# Designing a minibinder against a bacterial VOC family protein

The target was a bacterial VOC family protein: MLGGAQPVAFLAITDVERAKAFYGDVLGLRLISDDPFALVFDLAGVSLRLQKLREFLPHSFTSLGWQVDDATAVIVALRARGVEFERYGFIEQDADGLWTAPGGTRVAWFKDPDGNLLSLTQHAAG

The starting design was a 69-residue minibinder: NPAGESAEEWRARLLREARRLFEKILEKAGGDEELAARPLRFLISNMDEETKRMIMEEFERWLEERARQ

The two are predicted to dock like this:
């Protein structure tokens, strides 16, 4: 039944203005609403609800990611807006923080202000 | 797969590159194979399901080979 239903994505935040600046200004998402319980952004036609919590411990796994055609161009644009990309000691990432995985898929990771882990993926196109 | 290779060539390259990744991850885990599996699963989580399956199957084969010396 749910395969045809419109999904809603949820993340947690602890500072409304900081999250608005990040998701709106830095990432370029359109703010839909700001109610007492959540900020809602448009995520390519899916509602992204950023739930307003007093405190939150982020998970260590990727909570939300984007598939992109040109990961390097996106990384450059986001770094110009103050985003720092994560570096891990067990993989070889280029100067931009971009990892080329076995098979050619390219991945980069970054965090929102509350530590939610986000990612960019550029699939191997041939 | 990428258009620049046959499917067979791409699979072979994928598995070679995966084994090099396993070696780096195991080195960082101090030789602890269970600890090595966690960062591997994290890293490949963004890949398509078929590629993830191939890499995890190769990881299991690689571990078995190591156990036999």
């Amino acid at each position: 039944m749910l395969g045809g239903a419109q999904p809603v994505a949820f993340l947690a935040i602890t500072d409304v203005e900081r999250a608005k600046a990040f998701y709106g200004d830095v990432l370029g998402l359109r703010l839909i609403s700001d109610d007492p319980f959540a900020l809602v952004f448009d995520l390519a036609g899916v509602s992204l609800r950023l739930q307003k919590l007093r405190e939150f411990l982020p998970h260590s796994f990727t909570s939300l990611g984007w598939q992109v055609d040109d990961a390097t161009a996106v990384i450059v644009a986001l770094r110009a807006r103050g985003v720092e990309f994560e570096r891990y000691g067990f993989i070889e990432q280029d100067a931009d923080g971009l990892w080329t995985a076995p098979g050619g898929t390219r991945v980069a990771w970054f965090k929102d202000p509350d530590g939610n882990l986000l990612s960019l993926t550029q699939h191997a196109a041939g | 797969n990428p258009a620049g290779e046959s499917a067979e060539e791409w699979r072979a390259r994928l598995l070679r590159e995966a084994r090099r990744l396993f070696e780096k991850i195991l080195e960082k885990a101090g030789g602890d194979e269970e600890l090595a599996a966690r960062p591997l699963r994290f890293l490949i989580s963004n890949m398509d399901e078929e590629t993830k399956r191939m890499i995890m199957e190769e990881f299991e084969r690689w571990l078995e080979e190591r156990a036999r010396q």

All structures and binding effects described here, however plausible, were computed rather than measured.

## Helices 1 and 2 against the target's loops

The first mutant, p.Glu17Met in the binder's helix 1, was a far poorer predicted binder than the starting design. Glu17 had rested against target Pro102 and formed a hydrogen bond with the backbone of target Gly103. With methionine, the binder could no longer be placed reliably on the target. A carboxylate is a good partner for an exposed backbone NH and a thioether is a weak one, so the substitution may have removed a polar anchor on this loop. Glu17 was kept.

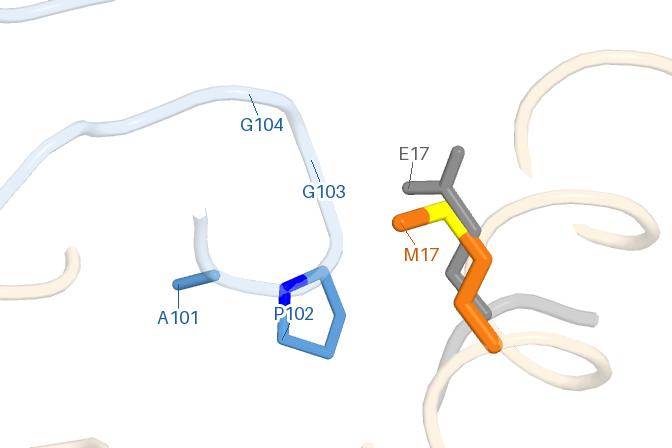
The p.Glu17Met site beside target Ala101, Pro102, Gly103 and Gly104, with the old side chain in gray, the new one in orange and target residues in blue. Dashes in these pictures mark polar contacts in a single prediction; the text goes by what most predictions agree on, which may be fewer bonds.

In helix 2, p.Pro39Asn + p.Arg41Ala was predicted to stabilize the complex. Asn39 lay against target Phe90 just as the proline had, and neither arginine nor alanine at position 41 made lasting contact with the target, so the contacts did not explain the gain. Proline lacks the backbone NH that helices use for hydrogen bonding, and replacing it may have eased the helix, but neither substitution was tested alone. Both were carried forward in the best design so far.

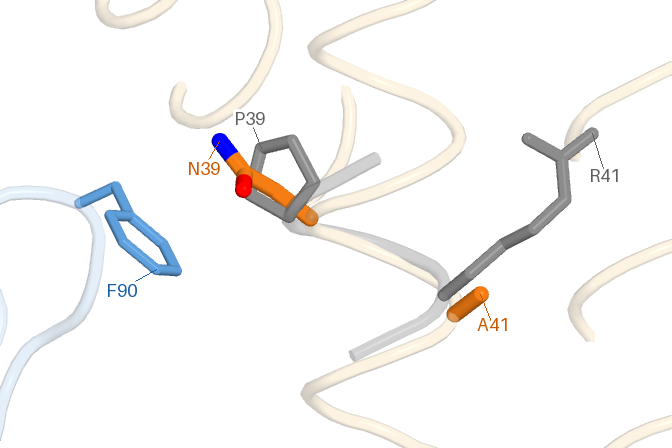
The substitutions p.Pro39Asn + p.Arg41Ala, shown with target Phe90.

Further along helix 2, p.Phe42His gave a poorer predicted binder. Phe42 had nestled among target Phe61, Tyr88, Trp109 and Leu117. Histidine retained only Phe61 from this group and instead formed hydrogen bonds with target Thr62, including its backbone. Elsewhere, binder Ile25 gained contact with target Phe90, while binder Asn39, Asn46 and Met47 lost target Phe90, Val107 and Trp99, respectively. The new polar bonds apparently did not repay the loss of hydrophobic packing, and Phe42 stayed.

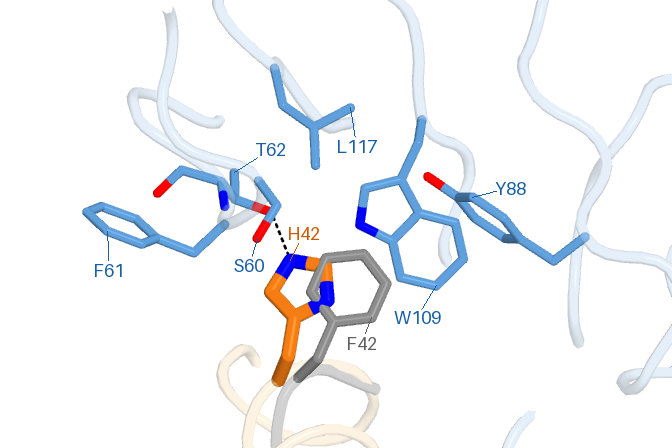
The p.Phe42His site among target Phe61, Thr62, Tyr88, Trp109 and Leu117.

Back in helix 1, p.Ile25Tyr was predicted to be severely damaging. Ile25 had only grazed target Phe90, yet the mutant yielded no dependable model of the complex. So slight a contact could hardly account for the result. The bulky phenol ring may have crowded the interface or disturbed the packing of the binder's own helices. Isoleucine was retained.

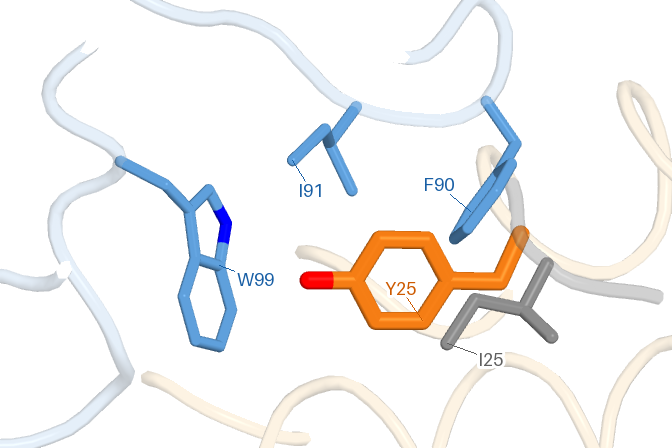
The p.Ile25Tyr site near target Phe90, Ile91 and Trp99.

On the same helix, p.Lys24His + p.Lys28Asn was predicted to destabilize the complex greatly. Both lysines had leaned on target Phe90, and Lys24 had also formed a salt bridge with target Glu92. Lysine can do both jobs because its charge sits at the end of a long hydrocarbon stem. The mutant had no trustworthy bound arrangement, so the loss could not be traced to either substitution or to any particular contact. The pair was discarded.

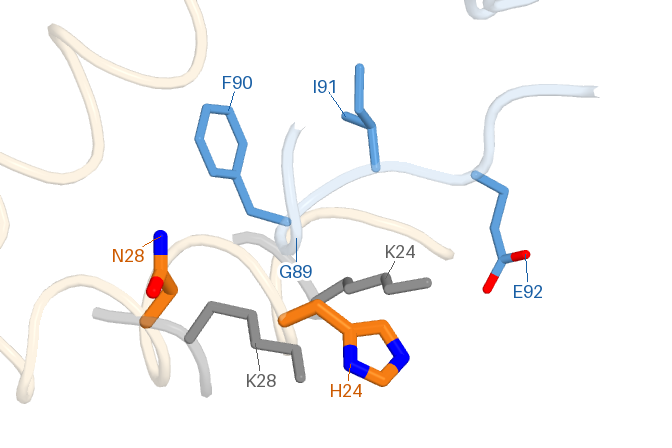
The p.Lys24His + p.Lys28Asn mutant laid onto the earlier design's pose, with target Gly89, Phe90, Ile91 and Glu92.

## The target's strands and the binder's surrounding helices

The helix 2 substitution p.Asn46His produced a better predicted binder. Asn46 had touched target Val107 and Thr121 and formed hydrogen bonds with target Ser119 and Thr121. His46 kept the Val107 contact, added packing against target Trp109 and switched its hydrogen bonds to target Thr62 and Trp109. Binder Met47 meanwhile lost contact with target Thr105. An imidazole ring offers both a flat face and hydrogen-bonding nitrogens, which probably suited this partly aromatic, partly polar patch. His46 joined Asn39 and Ala41 in the best design so far.

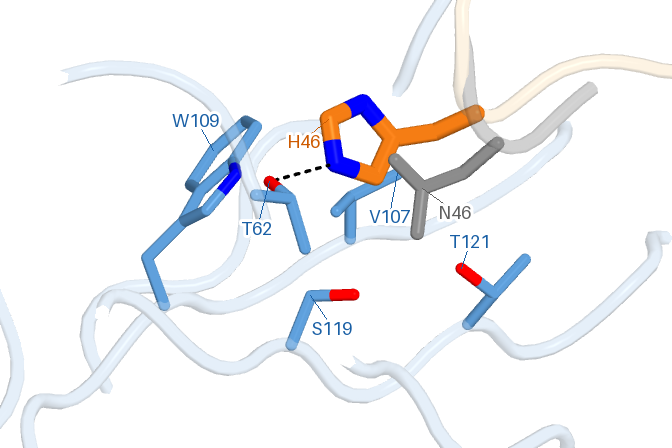
The p.Asn46His site with target Thr62, Val107, Trp109, Ser119 and Thr121.

In helix 3, p.Lys52Arg + p.Ile55Val was predicted to be tolerated, with no clear gain or loss. Position 52 had no persistent target contact with either side chain, and shortening Ile55 to valine removed only a glancing touch on target Pro102. Binder Met47 exchanged target Trp99 for Pro102. These conservative substitutions probably lay too far from the center of the interface to matter, and they were not adopted.

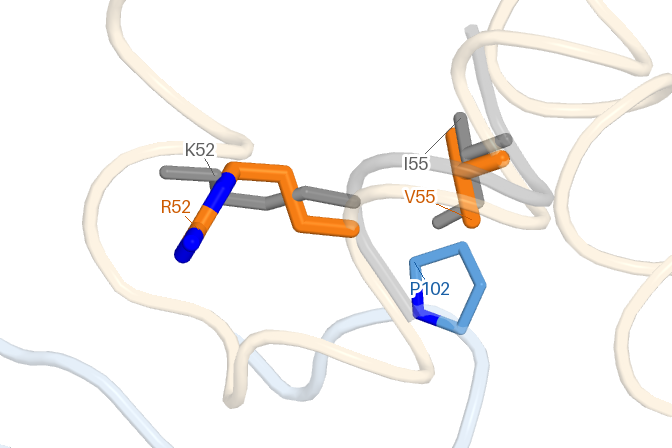
The substitutions p.Lys52Arg + p.Ile55Val, shown with target Pro102.

Exchanging one isomer for another in helix 2, p.Leu43Ile, was predicted to destabilize the complex. Both side chains sat against target Phe90, Ile91, Trp99 and Trp109, and binder Lys28 even gained a contact with target Gly89, so the contacts gave no reason for the decline. Shape was a possible cause. Isoleucine branches closer to the backbone, fills a pocket differently and favors a helix less than leucine does. Leu43 remained.

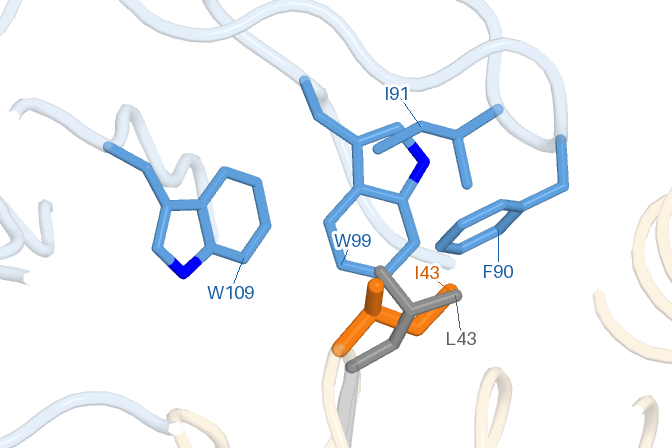
The p.Leu43Ile site among target Phe90, Ile91, Trp99 and Trp109.

## Helix 1 and the N-terminal loop

With p.Leu21His in helix 1, the design became a much poorer predicted binder. Histidine still touched target Trp99 and Pro102, as leucine had, but contacts changed elsewhere. Binder His46 lost its hydrogen bonds to target Thr62 and Trp109, along with its packing on Trp109, and met target Thr105 instead. Binder Lys28 and Met47 picked up target Gly89 and Pro102, respectively. A rigid, polar ring in place of leucine may have shifted the binder enough to unseat His46. The substitution was dropped.

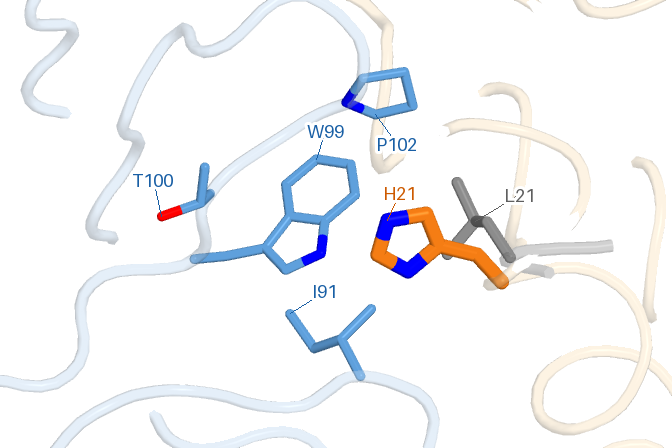
The p.Leu21His site with target Ile91, Trp99, Thr100 and Pro102.

The mutant p.Lys24Gly + p.Lys28Tyr left predicted binding about the same. Gly24 could not form the salt bridge with target Glu92 and only brushed target Phe90. Tyr28 kept the lysine's contact with Phe90 and extended it to target Gly89. Either the salt bridge contributed little or the tyrosine made up for its loss. The lysines were thus replaceable in at least one combination, though both stayed in the best design so far.

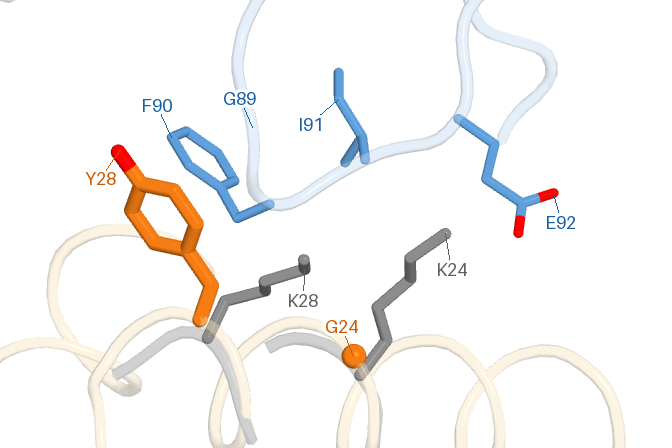
The substitutions p.Lys24Gly + p.Lys28Tyr beside target Gly89, Phe90, Ile91 and Glu92.

The combination p.Leu21Tyr + p.Lys24Arg was predicted to be highly damaging. Tyr21 preserved the contacts with target Trp99 and Pro102, reached target Ile91 and added a hydrogen bond to Trp99. Arg24 lay on target Phe90 rather than pairing with target Glu92. Binder His46 again gave up target Thr62 and Trp109 for Thr105. The resemblance to p.Leu21His suggested that a ring at position 21 disturbed the seating of helix 2 despite its local contacts, although Arg24 could also have contributed. Neither substitution was kept.

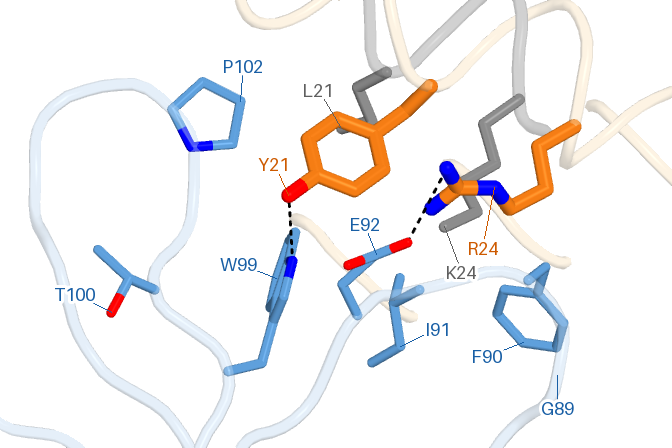
The substitutions p.Leu21Tyr + p.Lys24Arg with target Phe90, Ile91, Glu92, Trp99 and Pro102.

Spanning the N-terminal loop and helix 1, p.Pro2Trp + p.Leu14Tyr gave a far poorer predicted binder. Neither proline nor tryptophan at position 2 held a stable contact with the target. Leu14 had rested on target Pro102, and Tyr14 touched both Pro102 and target Gly103, so the contacts left the loss unexplained. The large aromatic groups may have fitted poorly against the target loop or within the binder, but their effects could not be separated. Pro2 and Leu14 stayed.

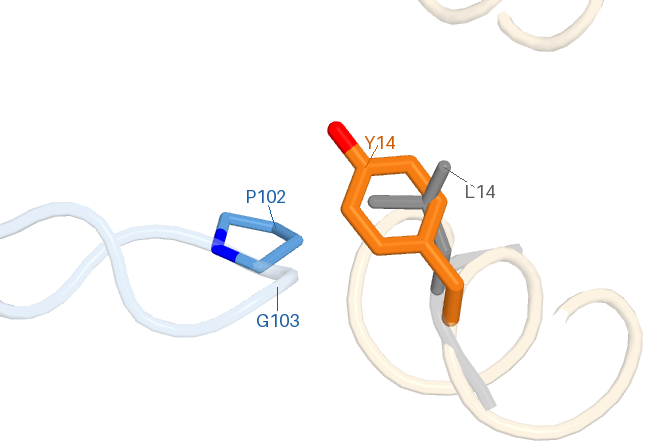
The p.Leu14Tyr site beside target Pro102 and Gly103.

The single substitution p.Pro2Arg was predicted to be neutral. Like proline, arginine found no regular partner on the target. Such indifference to very different side chains suggested that this loop position contributed little to the interface. The best design so far was unchanged.

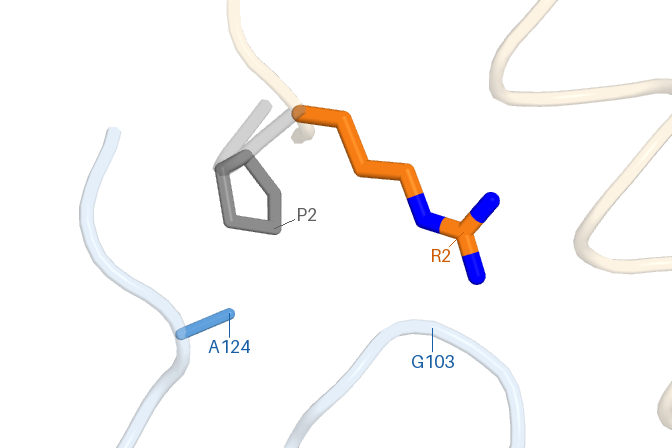
The p.Pro2Arg site, shown with target Gly103 and Ala124.

## Around target Phe90 and Pro102

A charge reversal in helix 1, p.Lys28Glu, was predicted to be tolerated, without benefit. Glu28 maintained the contact with target Phe90 and added target Gly89, while binder Lys24 lost its salt bridge to target Glu92. Position 28 therefore seemed to supply a surface against the loop more than a particular charge, and the salt bridge again appeared dispensable. The substitution was not carried forward.

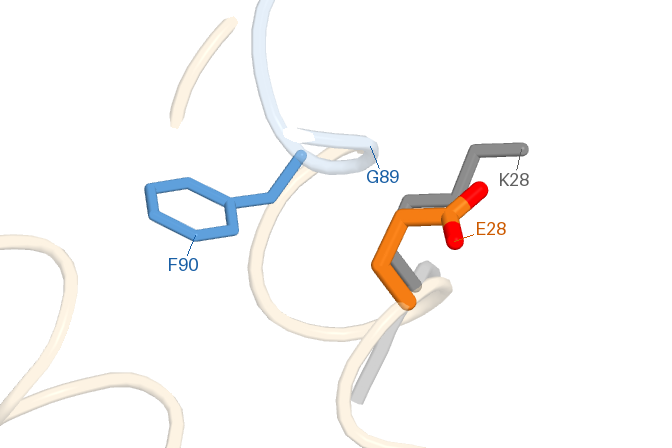
The p.Lys28Glu site beside target Gly89 and Phe90.

In helix 2, p.Leu43Tyr was predicted to destabilize the complex severely. Leu43 had occupied the hydrophobic pocket formed by target Phe90, Ile91, Trp99 and Trp109, whereas the tyrosine mutant could not be positioned with any certainty. The larger ring and its hydroxyl probably did not fit there. Together with the isoleucine result, this pointed to a pocket sensitive to both size and shape. Leucine was retained.

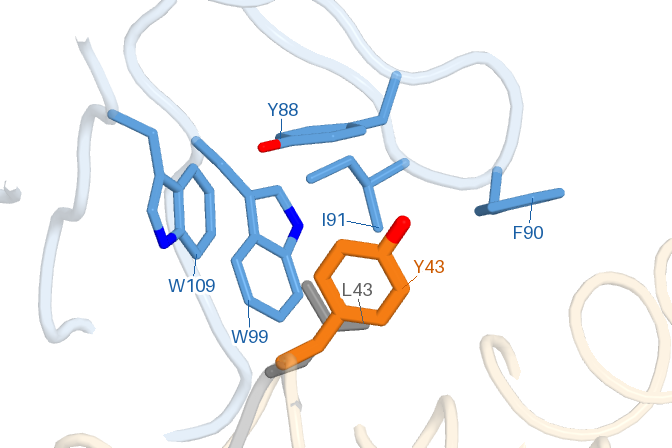
The p.Leu43Tyr site among target Tyr88, Phe90, Ile91, Trp99 and Trp109.

At the neighboring position, p.Phe42Val made a much poorer predicted binder. In the best design so far, Phe42 reached target Phe61, Tyr88, Phe90, Trp109 and Leu117, but valine reached only Phe61. Binder Leu21 and Asn39 also lost target Pro102 and Phe90, respectively, and binder Lys24 lost its salt bridge. Hydrophobic character alone was apparently not enough. With histidine also disfavored, the site seemed to need a side chain that was both large and nonpolar, and Phe42 was kept.

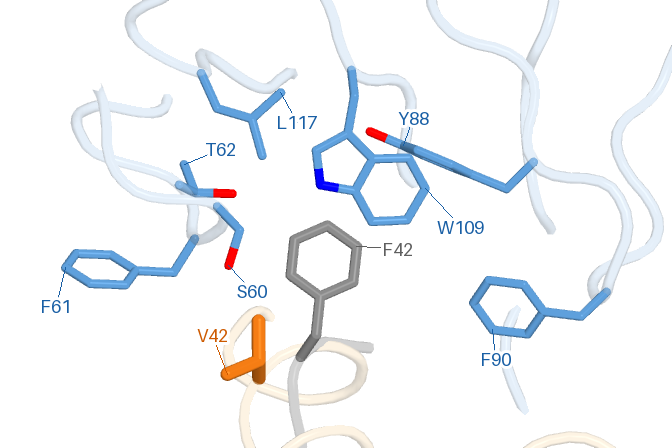
The p.Phe42Val site among target Phe61, Tyr88, Phe90, Trp109 and Leu117.

Changing helices 1 and 2 together, p.Leu14Ile + p.Asn39Ala was predicted to be damaging. Ile14 touched target Gly103 instead of Pro102, and binder Ala18 lost its contact with that proline too. Ala39 lay against target Phe90 as asparagine had. A looser fit around Pro102 was a plausible cause, but an effect of Ala39 could not be excluded. Neither substitution was adopted.

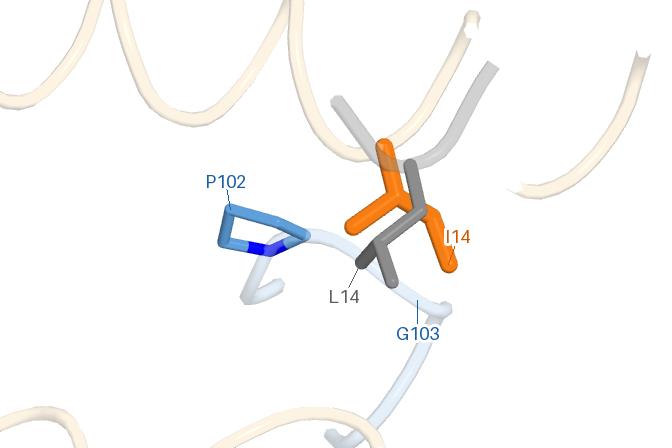
The p.Leu14Ile site beside target Pro102 and Gly103.

## The whole interface

The best design overall carried p.Pro39Asn + p.Arg41Ala + p.Asn46His. It was a far better predicted binder than the starting design, and its interface was modelled with confidence.

Its sequence was: NPAGESAEEWRARLLREARRLFEKILEKAGGDEELAARNLAFLISHMDEETKRMIMEEFERWLEERARQ

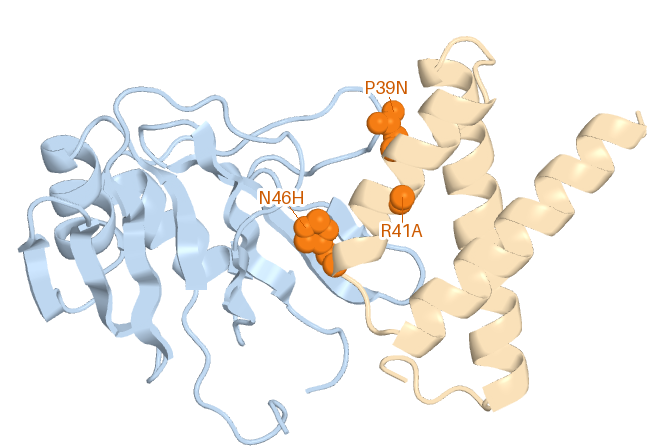
The whole final complex, with the target in pale blue, the binder in pale orange and the side chains from p.Pro39Asn + p.Arg41Ala + p.Asn46His as orange spheres.

The predictions favored a binder whose helix 2 closely matched the target's hydrophobic surface. This meant phenylalanine at position 42 to span the aromatic cluster, leucine at 43 against target Trp99 and Trp109, and histidine at 46 to combine packing with hydrogen bonds to target Thr62 and Trp109. Binder Asn39 and Ala41 were favored as a pair. On helix 1, the preferred residues were Leu21 against target Trp99 and Pro102, Glu17 at the backbone of target Gly103 and, less certainly, Leu14 on Pro102.

Binder positions 2, 52 and 55 allowed some variation, as did 24 and 28, although histidine and asparagine together there were strongly disfavored. The predictions argued against smaller or more polar side chains at 42, isoleucine or tyrosine at 43, polar rings at 21, tyrosine at 25 and methionine at 17. Added contacts were no guarantee of better predicted binding, and the favored side chains were those that fitted their own sites while leaving Phe42, Leu43 and His46 seated on the target.